# Nanobody mutations against inosine/xanthosine triphosphatase

The target is inosine/xanthosine triphosphatase from Gammaproteobacteria, possibly a single domain of the enzyme.

Target sequence: MHHVVSATTNPAKIQAILQAFDEIFGEGSCHIESVSVESGVPEQPFGSEETRAGARNRVANARIAQPHADFWVAIEAGIDDGSTFSWVVIESADRRGEARSATPAVA

Starting nanobody (VHH), numbered sequentially like the target: QVQLQESGGGLVQPGGSLRLSCAASGSISSLTIMGWYRQAPGKQREPVAISWVNDEILYAEPVKGRFTISRDNAQNKVYLQMNSLKPEDTAVYYCWLRNPELKTDSWGQGTQVTVSS

All structures and binding outcomes here are computational predictions, and none is an experimental measurement.

## V53P

The starting nanobody is the first template, meaning the best design so far. Its V53, in CDR2, rests against target loop residues A93 and D94. V53P leaves predicted binding essentially as it was. Proline only grazes A93, and binder K103 loses a hydrogen bond to the target M1 backbone, but binder I33 gains contact with A93. These changes may cancel, and the template stays.

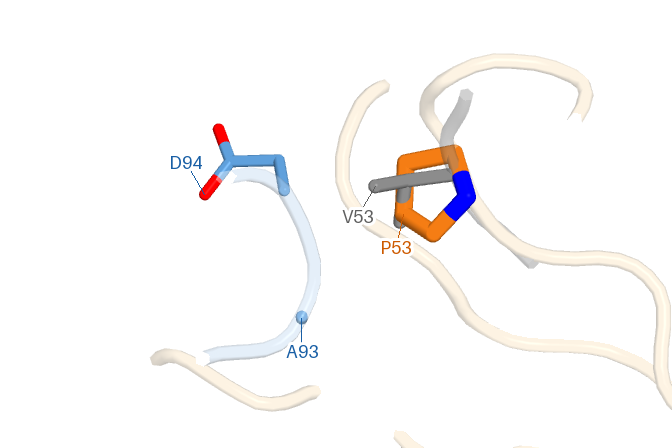
V53P beside target A93 and D94, with the old side chain in gray, the new one in orange and target residues in blue. These views use one predicted model apiece and draw its polar contacts as dashes; the description keeps to bonds found in a majority of the models.

## I50L + E56D + Y59W

In CDR2, I50 contacts target I64 and P67, E56 forms a salt bridge with target R63, and Y59 grazes target I64. The combination is predicted to impair binding severely, and is dropped. It yields no reliable model of the complex. Altered branching, a shorter acid or a larger ring could each disturb the fit, but this mutant cannot separate them.

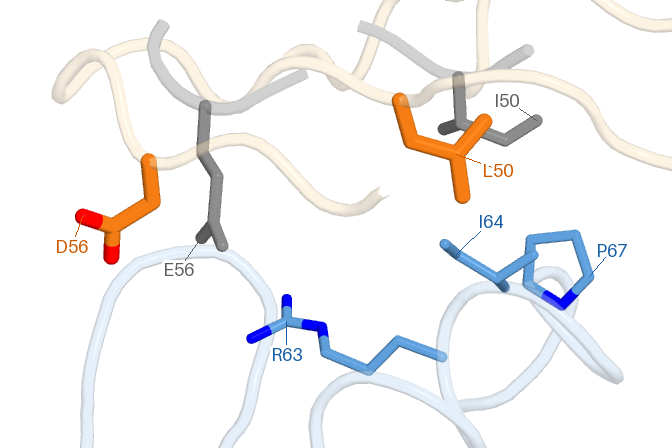
I50L and E56D near target R63, I64 and P67.

## W52F

W52, in CDR2, lies against target R63, P67, W72 and A93. Compared with the template, W52F is computed to bind better, and it becomes the new template. Phenylalanine keeps R63, P67 and W72 but releases A93. Binder L58 gains contact with target A60, binder R98 gains a hydrogen bond to the target H68 backbone, and binder V53 leaves target D94. The smaller ring may let neighboring residues settle more closely while preserving aromatic packing.

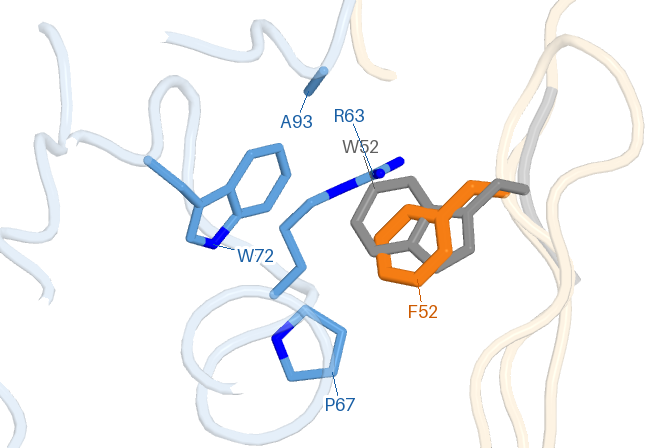
W52F among target R63, P67, W72 and A93.

## L31G + E56I + R98N

L31, in CDR1, has no steady target contact. Binder E56 pairs with target R63 and lies near the like-charged target E91. R98, in CDR3, forms a salt bridge with target D70, lies against target H68 and hydrogen bonds to its backbone. The prediction is a large loss for binding, so the template stays. The model cannot place this mutant with confidence. Removing the charges behind both salt bridges is a plausible cause, although the glycine may contribute.

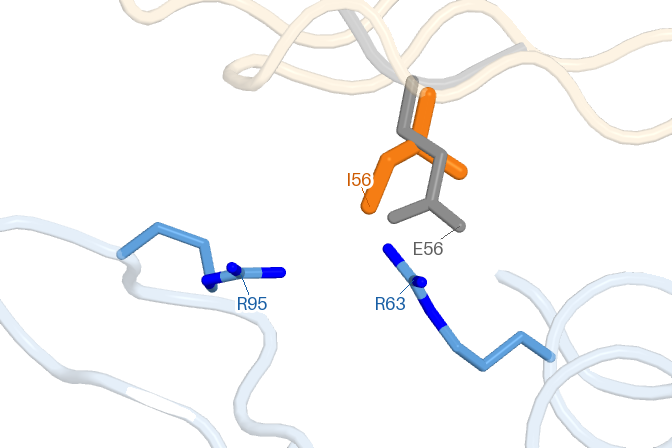
E56I near target R63 and R95, with the mutant laid onto the template's pose.

## L31I + E56T + K103E

Binder L31 makes no lasting contact, and binder E56 pairs with target R63. K103, in CDR3, hydrogen bonds to target H2 and lies against target D70 in a salt bridge. Against the template, this mutant loses heavily in predicted binding and is discarded. No dependable binding geometry emerges. Threonine cannot supply a salt bridge, and glutamate would put a negative charge beside D70, but neither effect is isolated.

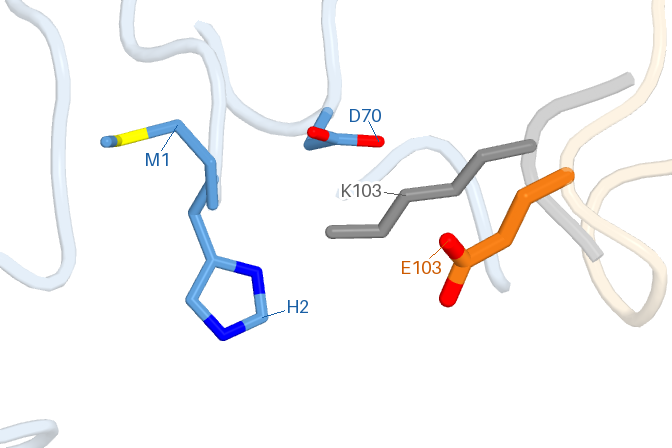
K103E near target M1, H2 and D70, with the mutant laid onto the template's pose.

## N54R

N54, in CDR2, only brushes target R95. The computed effect of N54R on binding is negligible, and the template stays. Arginine hydrogen bonds to the target D94 backbone, and binder V53 regains contact with D94. These additions may be too exposed to count for much, since water competes for surface hydrogen bonds.

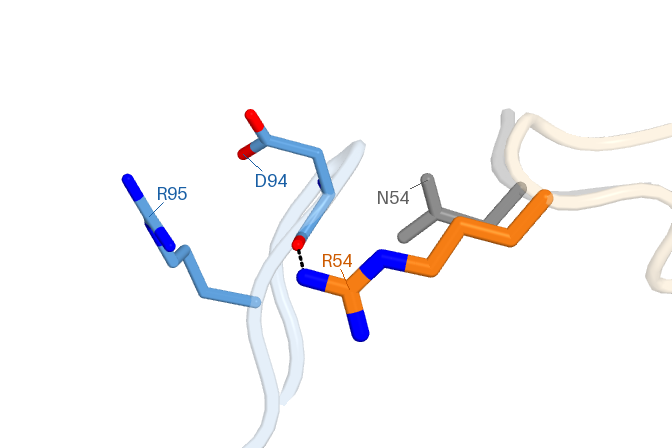
N54R beside target D94 and R95.

## V53P on the W52F template

With F52 present, binder V53 rests against target R95. V53P probably makes no difference to predicted binding, and it is not retained. Proline shifts to target A93 and D94. Binder L31 gains contact with D94, binder I33 reaches A93, and binder N54 hydrogen bonds to the D94 backbone. The wider contact with this loop does not explain the flat result.

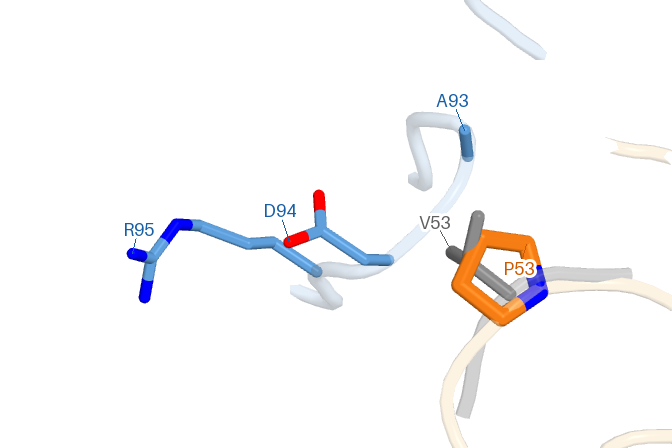
V53P near target A93, D94 and R95.

## S30G + V53P + N54G

S30, in CDR1, has no steady contact, while binder V53 lies against target R95 and binder N54 grazes it. Computed binding is about level with the template, which stays. Neither glycine holds a contact. P53 again meets target A93 and D94, with binder L31 touching D94 and binder I33 touching A93. The side chains at binder positions 30 and 54 appear dispensable in this setting.

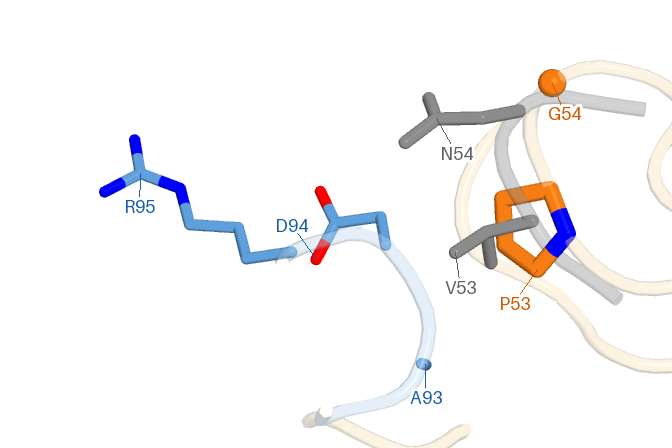
V53P and N54G near target A93, D94 and R95.

## L58I + Y59V + R98K

L58, in CDR2, covers A60, R63 and I64 on the target helix, and binder Y59 brushes I64. Binder R98 engages target H68 and D70. The modelled outcome is a major loss for binding, and the mutant is dropped. Its position on the target is unresolved. Lysine keeps the charge but lacks arginine's reach and hydrogen bonding geometry, while the β-branched residues could alter packing at the helix. Any of these could be responsible.

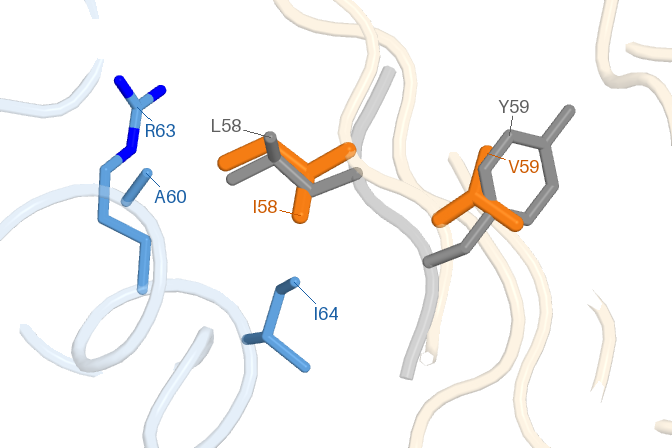
L58I and Y59V beside target A60, R63 and I64.

## M34L

M34, in CDR1, makes no stable contact with the target. Against the template, M34L likely ties on predicted binding and is not carried forward. Leucine also stays clear of the target. Exchanging similar hydrophobic side chains away from the interface presumably changes little about the binding surface.

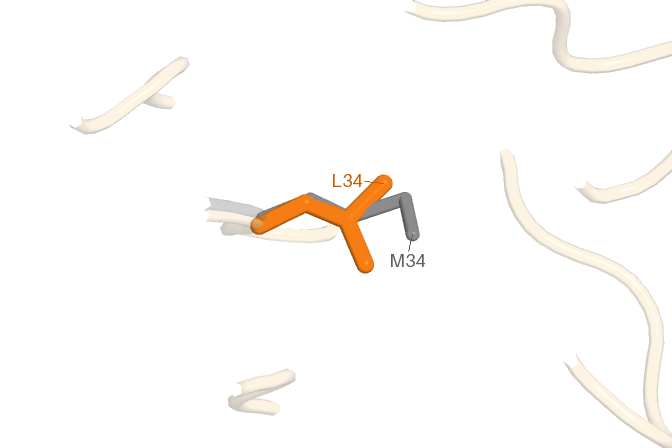
M34L, with no target residue close enough to be drawn.

## Y59A

Binder Y59 makes only glancing contact with target I64. Y59A leaves computed binding largely unchanged, and the template stays. Alanine retains the same faint contact, suggesting that the tyrosine ring and its hydroxyl contribute little to the interface.

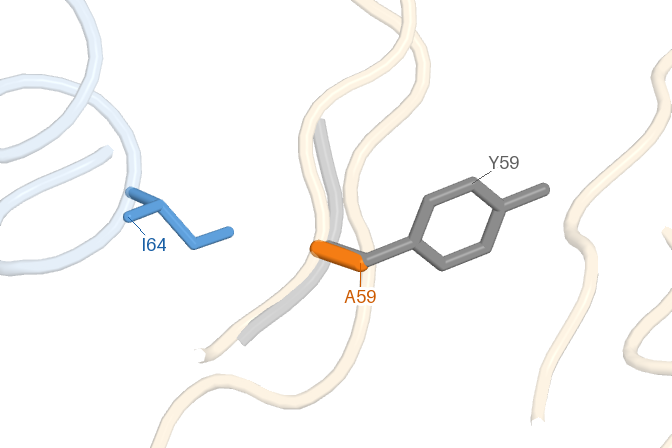
Y59A beside target I64.

## F52Y + R98S + P100Y

Binder F52 contacts target R63, P67 and W72, and binder R98 holds target H68 and D70. P100, in CDR3, lies against target A93 and D94. Together the mutations are expected to weaken binding greatly, and none is kept. The model finds no trustworthy arrangement. Serine cannot replace the salt bridge, and either tyrosine could crowd its site, so the cause remains ambiguous.

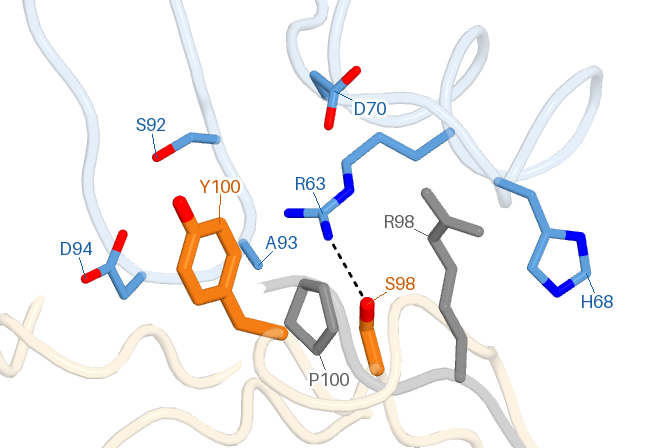
P100Y and R98S near target R63, H68, D70, S92, A93 and D94.

## R98Y

Binder R98 links the target H68 backbone and the D70 carboxylate, and also lies against H68. Compared with the template, the computed outcome of R98Y is strongly negative, and arginine stays. The complex is no longer modelled with confidence. This single mutation shows that the position matters in its own right, probably because a long, charged hydrogen bond donor can serve both partners. It is consistent with the losses in the combinations carrying asparagine, lysine or serine here.

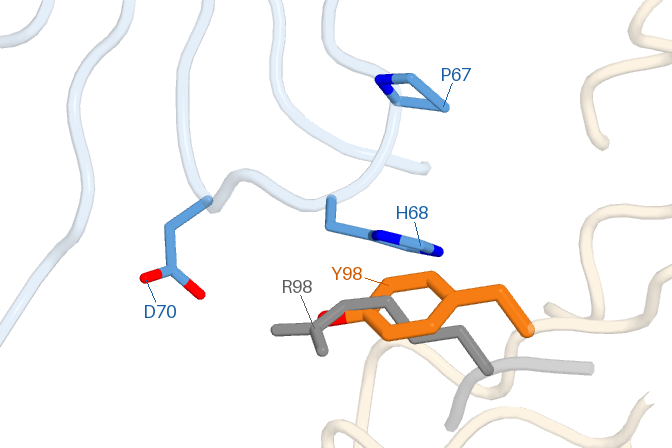
R98Y near target P67, H68 and D70.

## Y59W

Binder Y59 sits at the margin of the interface, just reaching target I64. In the model, Y59W is a large loss for binding, and it is rejected. No reliable docked structure results, and the faint original contact does not explain why. Since alanine is tolerated, added bulk is a likelier cause than loss of the tyrosine. Y59W may therefore also have contributed to the loss seen with I50L + E56D + Y59W.

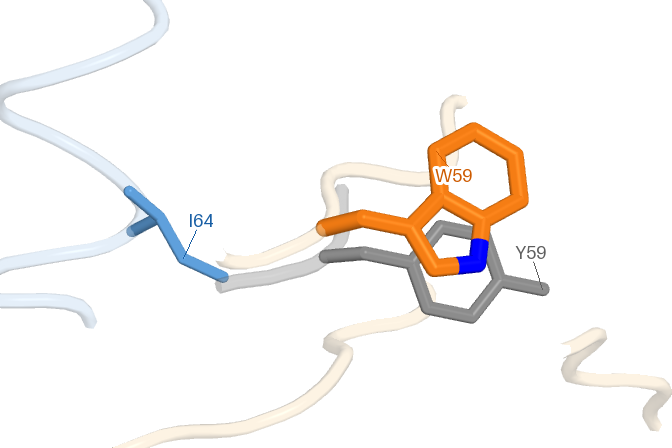
Y59W beside target I64.

## V53P + N54R + D105N

Binder V53 rests on target R95, and binder N54 grazes it. D105, in CDR3, lightly touches target H68. Against the template, this mutant wins on predicted binding and replaces it, adding these mutations to W52F. P53 contacts target A93 and D94, R54 brushes D94, and N105 still just reaches H68. Binder L31 gains contact with D94, while binder K103 loses its packing against target D70 but keeps the salt bridge.

V53P and N54R are each neutral alone, and D105N is untested alone, so no single mutation earns the credit. A more positive binder may suit the acidic target D70 and D94, or the mutations may cooperate in shaping the loops.

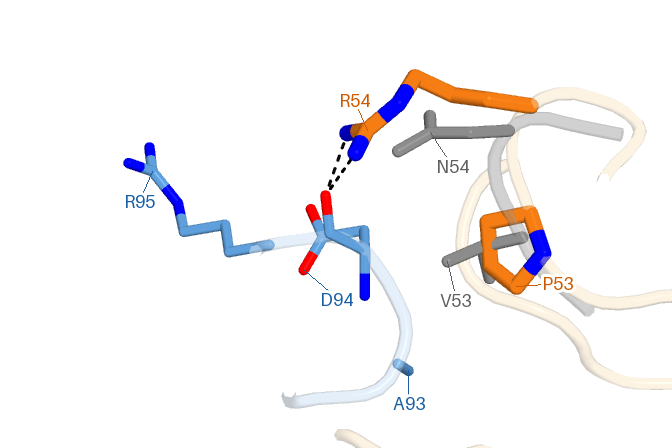
V53P and N54R near target A93, D94 and R95.

## F52D

Binder F52 sits against target R63, P67 and W72. F52D sharply reduces predicted binding, and the template stays. Aspartate forms a salt bridge with R63, but the ring's packing disappears. Binder P53 loses target A93 and D94, and binder R54 ends up near the like-charged target R63 and R96. The new ion pair apparently cannot replace the nonpolar surface that either tryptophan or phenylalanine supplies.

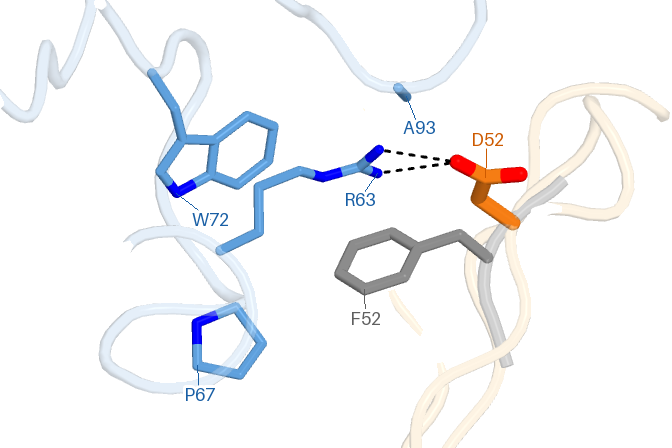
F52D among target R63, P67, W72 and A93.

## K103Y

Binder K103 hydrogen bonds to target H2 and forms a salt bridge with target D70. K103Y is predicted to impair binding substantially and is not kept. Tyrosine lies against D70 but preserves neither polar interaction. This site appears to need a positive charge more than it needs contact area, which also fits the loss in the combination containing K103E.

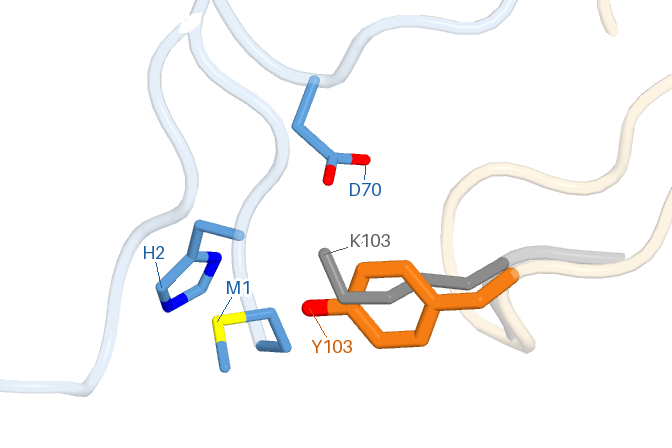
K103Y near target M1, H2 and D70.

## Final design

The best design carries W52F + V53P + N54R + D105N. It is predicted to bind far better than the starting nanobody, and its modelled interface has moderate confidence.

Final sequence: QVQLQESGGGLVQPGGSLRLSCAASGSISSLTIMGWYRQAPGKQREPVAISFPRDEILYAEPVKGRFTISRDNAQNKVYLQMNSLKPEDTAVYYCWLRNPELKTNSWGQGTQVTVSS

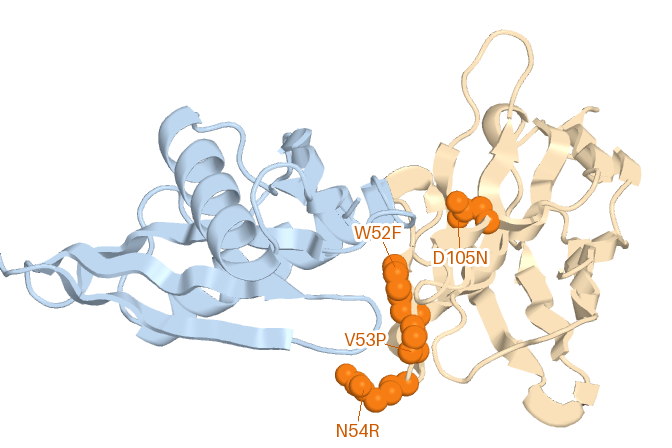
The final complex, with the target in pale blue, the binder in pale orange and side chains that differ from the start as orange spheres.

## What the predictions favor

The predictions favor nonpolar coverage of the target helix at A60, R63 and I64, extending to P67 and W72. Binder F52 suits this patch better than tryptophan and far better than aspartate. Binder I50, L58 and W96, with framework Y37 and P47, complete the packing, though none is tested individually.

Target D70 favors positively charged partners. Binder R98 also engages the target H68 backbone, and binder K103 reaches target H2. Tyrosine at either position causes a large predicted loss. An acid at binder position 56 complements target R63, although the evidence for keeping E56 comes only from combined mutations.

The target A93 and D94 loop accepts nonpolar contacts from binder L31, I33, P53 and P100, but added contact there does not by itself improve predicted binding. P53 and R54 are favored only as a set with N105. Binder positions 30, 34 and 54 tolerate the changes tried, and position 59 accepts alanine. The changes to avoid are tryptophan at 59, trading the ring at 52 for a charge, and removing either positive charge facing target D70.